Designing a minibinder against a phage tail terminator-like protein

The target is a phage tail terminator-like protein from Pseudomonadota.

Target sequence: MSEASIDRALEAAAVAALGPAFTGRIAAEGFAFTPPSSSPWAQLTHLRAGADVASLGAGGMDEHVGVFQIDVNVPESGGNPRATLLQHADQLRGYFVAGRRFAHSNQSVRVTRADVSQIRRVDGWQRVSVSVRYSAFSTRPEV

Starting binder: SPEYSPNEGYLLLLTYIAYEIIMEQAREEGIEDEADLSEQLRALMAQYRALRPAIEDYLRQNQ

The two are predicted to dock like this:
């Protein structure tokens, strides 16, 4: 329950943060996706680090931590691909500010920080990654 | 009827979820006028409105 809700909240937040410039051009993890020929597109990857006990006993809480990675790609042949990538990265960092929460199905997820990677070339694309670090607390089921 | 790839359908669902979360939060805060939403939230509303027919078609097809 909690892992699926955490994932859904982060995915929905990423779709909102990317906005209409990426309509139909986001590769969700686990789905077949064909990149567009000459338009910006993004890829979502959820890097879970696990859940730790935050309080003891039945009905206690676990802390889930991880990284939600958003890779932004722009065509290398565009006018100014570096400036375009950095504009998108700034938009994503501005949405995923430290302390901001996203909720879905009674599960809250809190952003702890967002980091921007080095820009790199991949198969005719210029790419930057925004790595959203998060934490979320869930209540253990009673036995 | 339009056909959606699994990825396209999932993105439509995610857009719907994002819109529902924002509208519920606005309702709980007493925000009744779209002009009182932030620029990012208004952009999501515009995105949702543009995709609304596709979202509704997708939801109908998967009922």
């Amino acid at each position: 329950m909690s892992e699926a809700s955490i994932d859904r909240a982060l995915e929905a937040a990423a779709v909102a943060a990317l906005g209409p410039a990426f309509t139909g051009r986001i590769a969700a993890e686990g789905f077949a996706f064909t990149p567009p020929s000459s338009s910006p597109w993004a890829q979502l990857t959820h890097l879970r680090a696990g859940a730790d006990v935050a309080s003891l006993g039945a009905g206690g809480m676990d802390e889930h931590v991880g990284v939600f990675q958003i890779d932004v790609n722009v065509p290398e042949s565009g006018g100014n691909p570096r400036a375009t990538l950095l504009q998108h990265a700034d938009q994503l960092r501005g949405y995923f500010v430290a302390g901001r929460r996203f909720a879905h199905s009674n599960q809250s997820v809190r952003v702890t920080r967002a980091d921007v990677s080095q820009i790199r070339r991949v198969d005719g694309w210029q790419r930057v990654s925004v790595s959203v670090r998060y934490s979320a607390f869930s209540t253990r089921p009673e036995v | 009827s339009p056909e959606y790839s699994p990825n396209e359908g999932y993105l439509l669902l995610l857009t719907y979820i994002a819109y529902e979360i924002i509208m519920e939060q606005a309702r709980e805060e007493g925000i009744e006028d779209e002009a009182d939403l932030s620029e990012q939230l208004r952009a999501l509303m515009a995105q949702y409105r543009a995709l609304r027919p596709a979202i509704e078609d997708y939801l109908r097809q998967n009922q």

Every structure and binding effect described here is a computed prediction, not a measurement.

Step 1. Leu11Tyr/Ala18Trp changes the binder's first helix, where Leu11 rests against target Gly24 and Ile26, and Ala18 against target Ala12. The pair is expected to lower affinity, so the starting design remains the baseline. The variant has no reliable bound position. Both side chains grow, so crowding is plausible, though neither can be blamed individually.

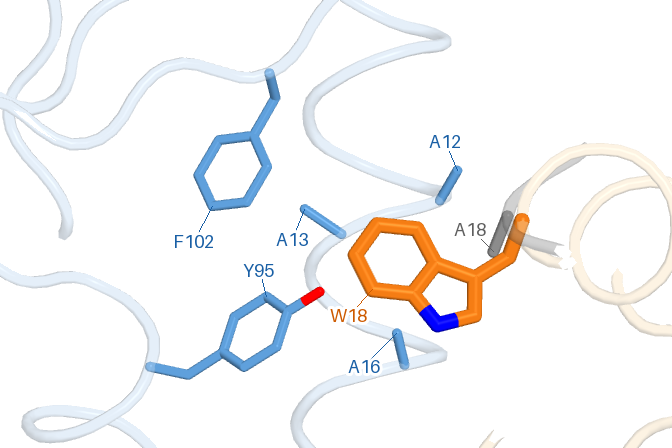
Ala18Trp overlaid on the starting pose near target Ala12, Ala16 and Tyr95, with the old side chain gray, the new one orange and target residues blue. Only one of the repeated predictions is pictured each time, with dashes for its possible hydrogen bonds; the text counts only contacts that most of the models share.

Step 2. Tyr10Arg/Leu14Arg replaces binder Tyr10, which hydrogen-bonds to target Arg8 and Glu11 and contacts Ala28 and Phe31, and binder Leu14, which covers target Glu11, Ala12 and Val15. The binder ends up with worse predicted binding and an uncertain placement. Despite the acidic Glu11, this largely nonpolar patch beside Arg8 probably suits two positive charges poorly.

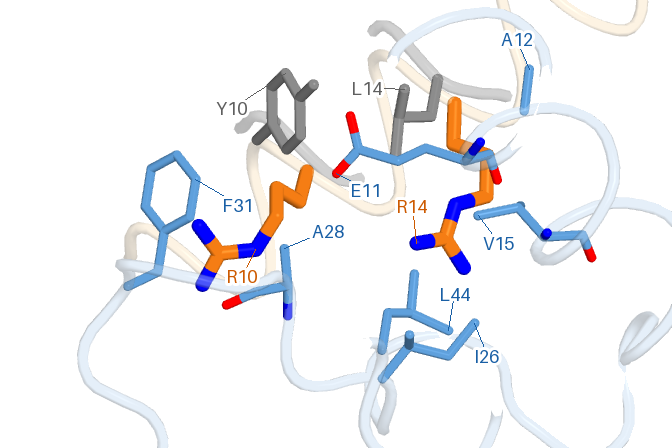
Tyr10Arg/Leu14Arg overlaid on the starting pose near target Glu11, Val15 and Phe31.

Step 3. In Asn7Ile/Gln40Phe, binder Asn7 starts out hydrogen-bonded to the backbone of target Ile26 and Ala28 and touching Phe31, while Gln40, on the second helix, lies against target Tyr95. Compared with the baseline, predicted binding is weaker. No trustworthy complex emerges, so the cause is unclear, although both mutations trade a polar amide for a hydrophobic group.

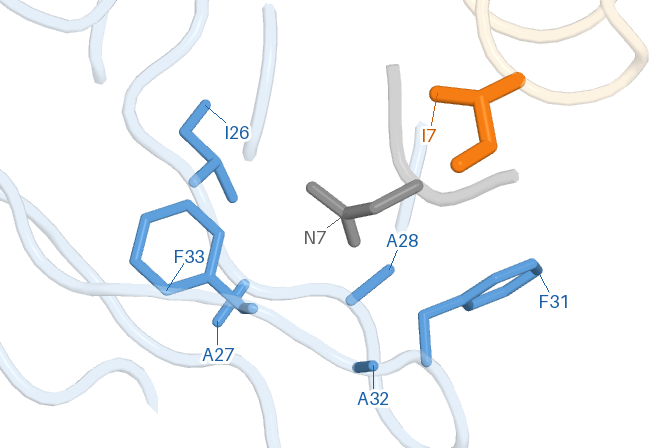
Asn7Ile overlaid on the starting pose near target Ile26, Ala28 and Phe31.

Step 4. Tyr10Gln/Ala18Phe swaps the binder's ring beside target Arg8, Glu11 and Phe31 for an amide, and its methyl group against target Ala12 for a ring. These substitutions reduce predicted affinity and leave the docking uncertain. Glutamine can still hydrogen-bond but lacks tyrosine's flat packing surface, and phenylalanine may be too large for position 18.

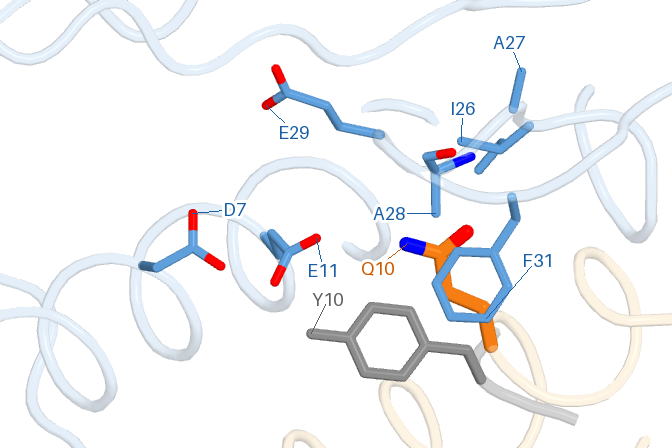
Tyr10Gln overlaid on the starting pose near target Glu11, Ala28 and Phe31.

Step 5. Pro6Phe/Asn7Gly alters neighboring binder residues that both touch target Phe31, with Asn7 also bonding to the backbone of that loop. The pair is expected to lower affinity. Without a dependable pose I can only infer a cause: losing a rigid proline and gaining a flexible glycine may loosen the start of the helix.

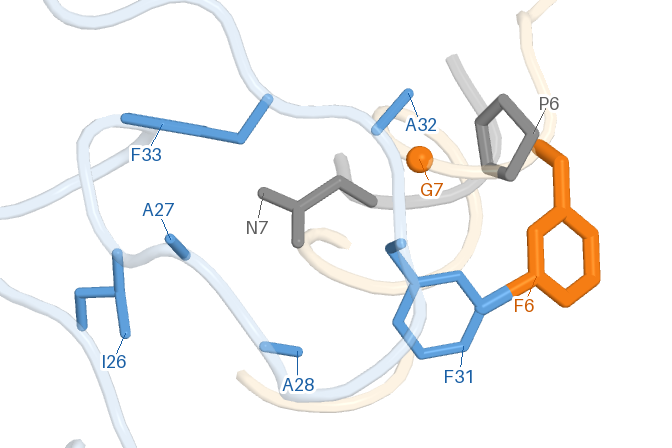
Pro6Phe/Asn7Gly near target Ile26, Ala28, Phe31 and Phe33.

Step 6. With Tyr10Leu/Ala18Val, which changes the binder's partners for target Arg8 and Glu11 (Tyr10) and Ala12 (Ala18), the design ends up binding worse in the prediction. Its position on the target is unresolved. Leucine cannot make tyrosine's hydrogen bonds, and branched valine is bulkier and less helix-friendly than alanine, so either could contribute.

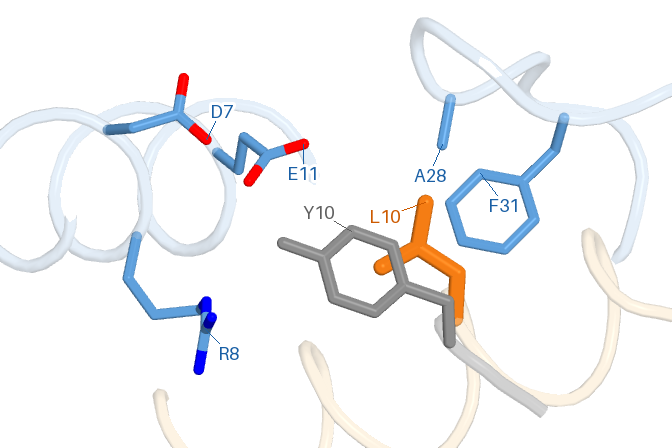
Tyr10Leu overlaid on the starting pose near target Arg8, Glu11 and Phe31.

Step 7. Asn7Glu/Gln40Ser replaces the binder's amides at the target's Ile26 to Phe31 loop and at Tyr95. Against the baseline, modelled binding is weaker, with no convincing pose. Glutamate may sit badly near backbone carbonyls, and serine may be too short to reach Tyr95. The starting design still stands.

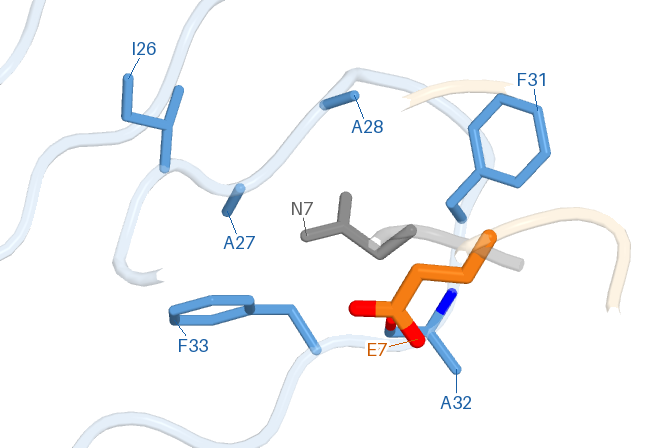
Asn7Glu near target Ile26, Ala28 and Phe31.

Step 8. Glu24Ala/Leu44Phe changes binder Glu24, which has no consistent target contact, and Leu44, which sits on target Ala16. The substitutions greatly enhance predicted affinity and become the baseline. Ala24 stays out of the interface, while Phe44 still covers Ala16. Binder Gln40 gains a hydrogen bond to the backbone of target Ala17, and binder Leu41 and Ala43 now meet target Tyr95 and Pro20, respectively. The ring probably seats the second helix better, although Ala24 could help indirectly by favoring a helical fold.

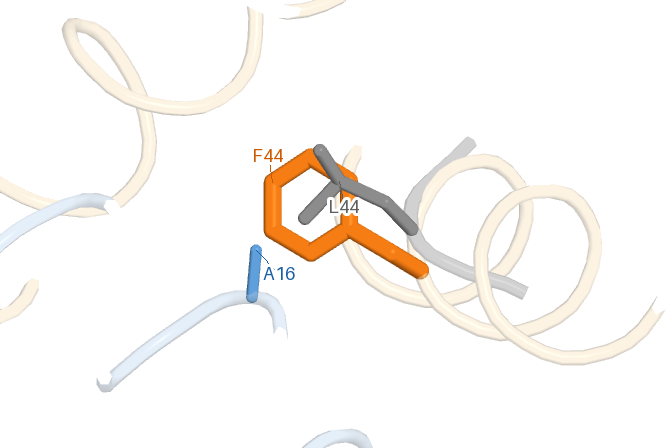
Leu44Phe beside target Ala16.

Step 9. Ile21Met/Ile22Glu replaces binder residues that only graze the target, Ile21 near Ala9, Ala12, Phe102 and Ala103, and Ile22 near Ala16 and Tyr95. The pair is expected to raise affinity and is carried forward. Met21 now packs against all four of its neighbors plus target Ala13, suggesting that a long, flexible side chain fills this nonpolar hollow better. Glu22 hydrogen-bonds to target Tyr95 and forms a salt bridge with Arg100, while binder Leu41 loses touch with Tyr95. Either mutation could supply the gain.

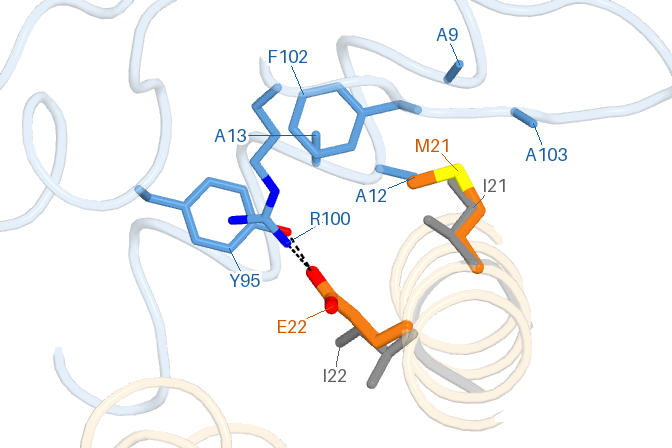
Ile21Met/Ile22Glu among target Ala9, Ala12, Ala13, Tyr95, Arg100 and Phe102.

Step 10. Asn7Tyr/Gln40Phe puts rings in place of binder Asn7, bonded to the backbone of target Ile26 and Ala28, and Gln40, now bonded to target Ala17 and touching Gln91. The binder ends up with far worse predicted binding. Tyr7 keeps the Ile26 bond and reaches target Phe33, and Phe40 touches target Ala16, Ala17, Gln91 and Tyr95. However, the Ala28 and Ala17 bonds disappear, as does packing by binder Leu11 on Ile26 and Ala43 on Pro20. The added bulk may push neighboring residues off the surface.

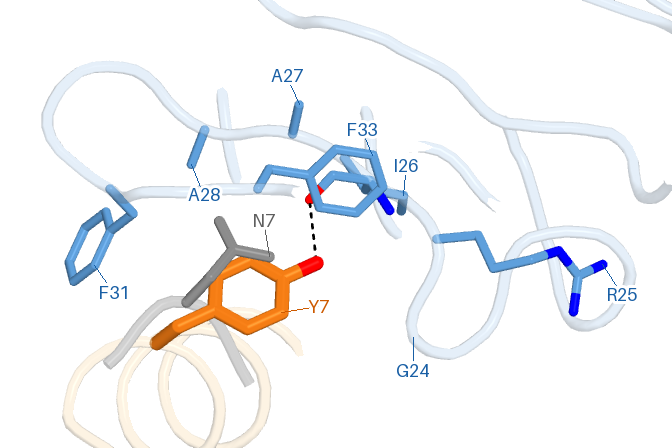
Asn7Tyr near target Ile26, Phe31 and Phe33.

Step 11. Asn7His/Glu22Ala changes the same loop-binding asparagine and removes the binder's glutamate beside target Tyr95 and Arg100. Relative to the baseline, predicted binding is equivalent, and neither mutation is kept. His7 retains the bond to target Ile26 and touches Phe31 and Phe33, while Ala22 merely brushes Tyr95. Binder Leu11 loses Ile26, and Gln40 gains a backbone bond to target Gln91. The salt bridge looks dispensable, unless other changes offset its loss.

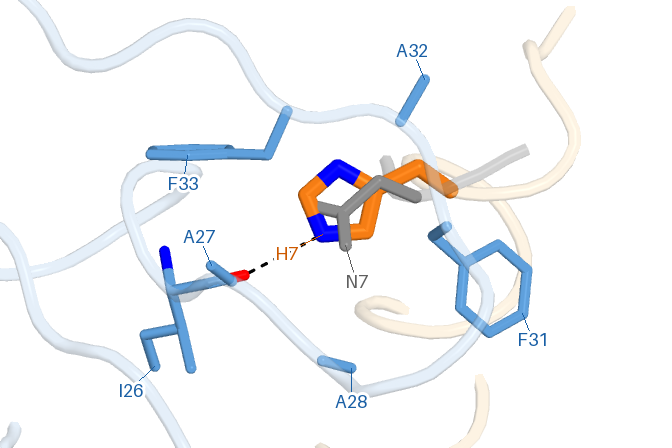
Asn7His near target Ile26, Phe31 and Phe33.

Step 12. Pro6Gly/Phe44Met replaces the binder's proline on target Phe31 and its phenylalanine on target Ala16. These substitutions sharply reduce predicted affinity. Gly6 hardly reaches Phe31. Met44 still touches Ala16, but binder Gln40 lets go of target Ala17 and Gln91, and binder Ala43 leaves Pro20. This fits the idea that the ring positions the second helix, though glycine may share the blame.

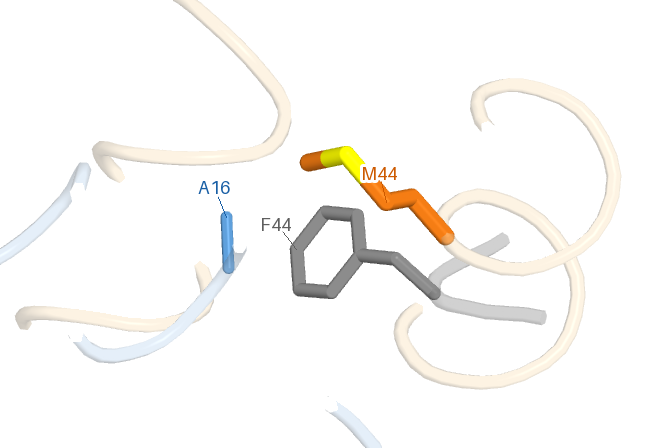
Phe44Met beside target Ala16.

Step 13. Glu22Ile/Leu41Asp restores the binder's original isoleucine in place of the partner for target Tyr95 and Arg100, and changes Leu41, which currently has no stable target contact. The pair is expected to raise affinity and becomes the baseline. Ile22 only skims target Ala16 and Tyr95, while Asp41 takes over the hydrogen bond to Tyr95. Binder Gln40 shifts its backbone bond from target Ala17 to Gln91. Tyr95's hydroxyl may be better served from the second helix, and the Glu22 salt bridge again appears unnecessary.

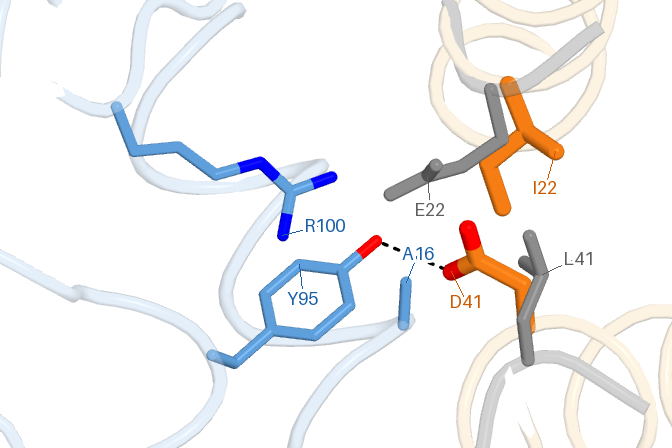
Glu22Ile/Leu41Asp near target Ala16, Tyr95 and Arg100.

Step 14. Asn7Arg/Tyr10Phe changes the binder residues that hydrogen-bond to the backbone of target Ile26 and Ala28 (Asn7) and to Arg8 and Glu11 (Tyr10). Predicted binding ends up far worse. The binder shifts, and all of those bonds vanish. Arg7 touches only target Phe31, while Phe10 still lies against Arg8, Glu11 and Phe31. Packing alone seems insufficient to hold this end in place, though arginine's size and charge could also matter.

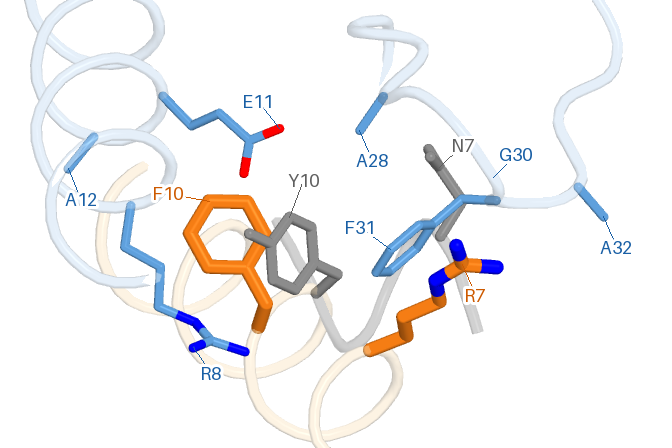
Asn7Arg/Tyr10Phe near target Arg8, Glu11, Ala28 and Phe31.

Step 15. Gln25Glu/Ala46Glu adds acids at binder Gln25, which hydrogen-bonds to target Arg100, and Ala46, which makes no lasting contact. Versus the baseline, modelled binding is about the same, so the pair is dropped. Glu25 forms a salt bridge with Arg100, and Glu46 stays clear of the target. The charge pair probably offers little over the existing hydrogen bond.

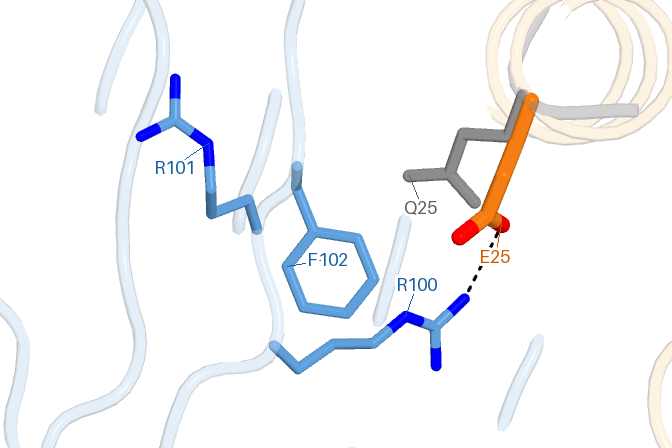
Gln25Glu near target Arg100, Arg101 and Phe102.

Step 16. Asn7Ser/Ala43Thr shortens the binder's loop-binding asparagine and enlarges Ala43, now in only marginal contact with target Pro20. The substitutions are neutral for predicted affinity and are not kept. Ser7 touches target Phe31 but makes neither backbone bond, while Thr43 packs against Pro20. Either that packing compensates, or Asn7's bonds matter less than they appear to, which would point toward Tyr10's hydroxyl or arginine's bulk in step 14.

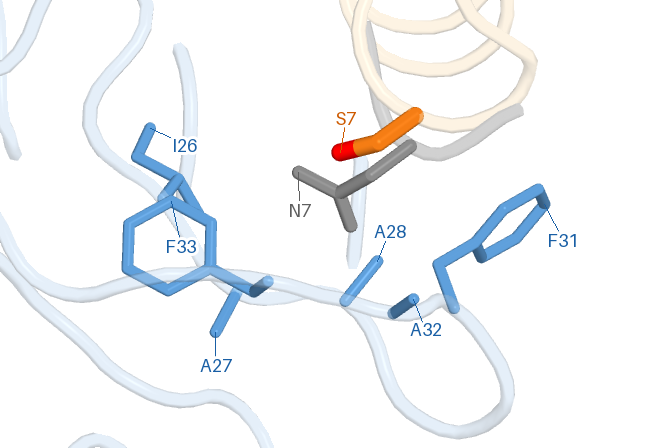
Asn7Ser near target Ile26, Ala28 and Phe31.

The best design is the step 13 baseline, carrying Ile21Met/Glu24Ala/Leu41Asp/Leu44Phe. It has a confidently modelled interface and is predicted to bind far better than the start.

Final binder: SPEYSPNEGYLLLLTYIAYEMIMAQAREEGIEDEADLSEQDRAFMAQYRALRPAIEDYLRQNQ

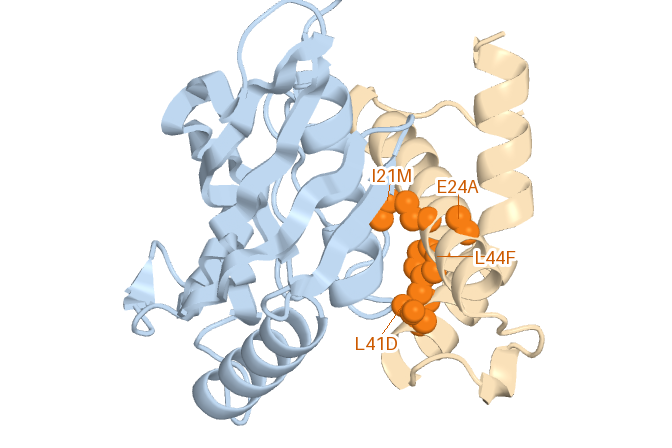
The final complex, with the target pale blue, the binder pale orange and side chains that differ from the start as orange spheres.

Since every step changes two residues, preferences at single positions remain inferences. On the binder's first helix, the predictions favor nonpolar side chains sized to the target's alanine-rich surface: Leu11 at Gly24 and Ile26, Leu14 and Ile17 around Ala12, a small Ala18, and Met21 reaching toward Phe102. They also favor keeping Pro6 against target Phe31, and Tyr10 with both its ring and its hydroxyl at target Arg8 and Glu11. Binder position 7 accepts asparagine, histidine or serine in the combinations tried.

On the second helix, they favor aromatic Phe44 over target Ala16, with polar Gln40 and Asp41 engaging target Gln91 and Tyr95. Salt bridges to target Arg100 bring no clear predicted benefit. The changes to avoid, judging by the pairs they appear in, are replacing binder Tyr10 or Pro6, enlarging Ala18, putting arginine at 14, and placing tyrosine or arginine at 7 or phenylalanine at 40.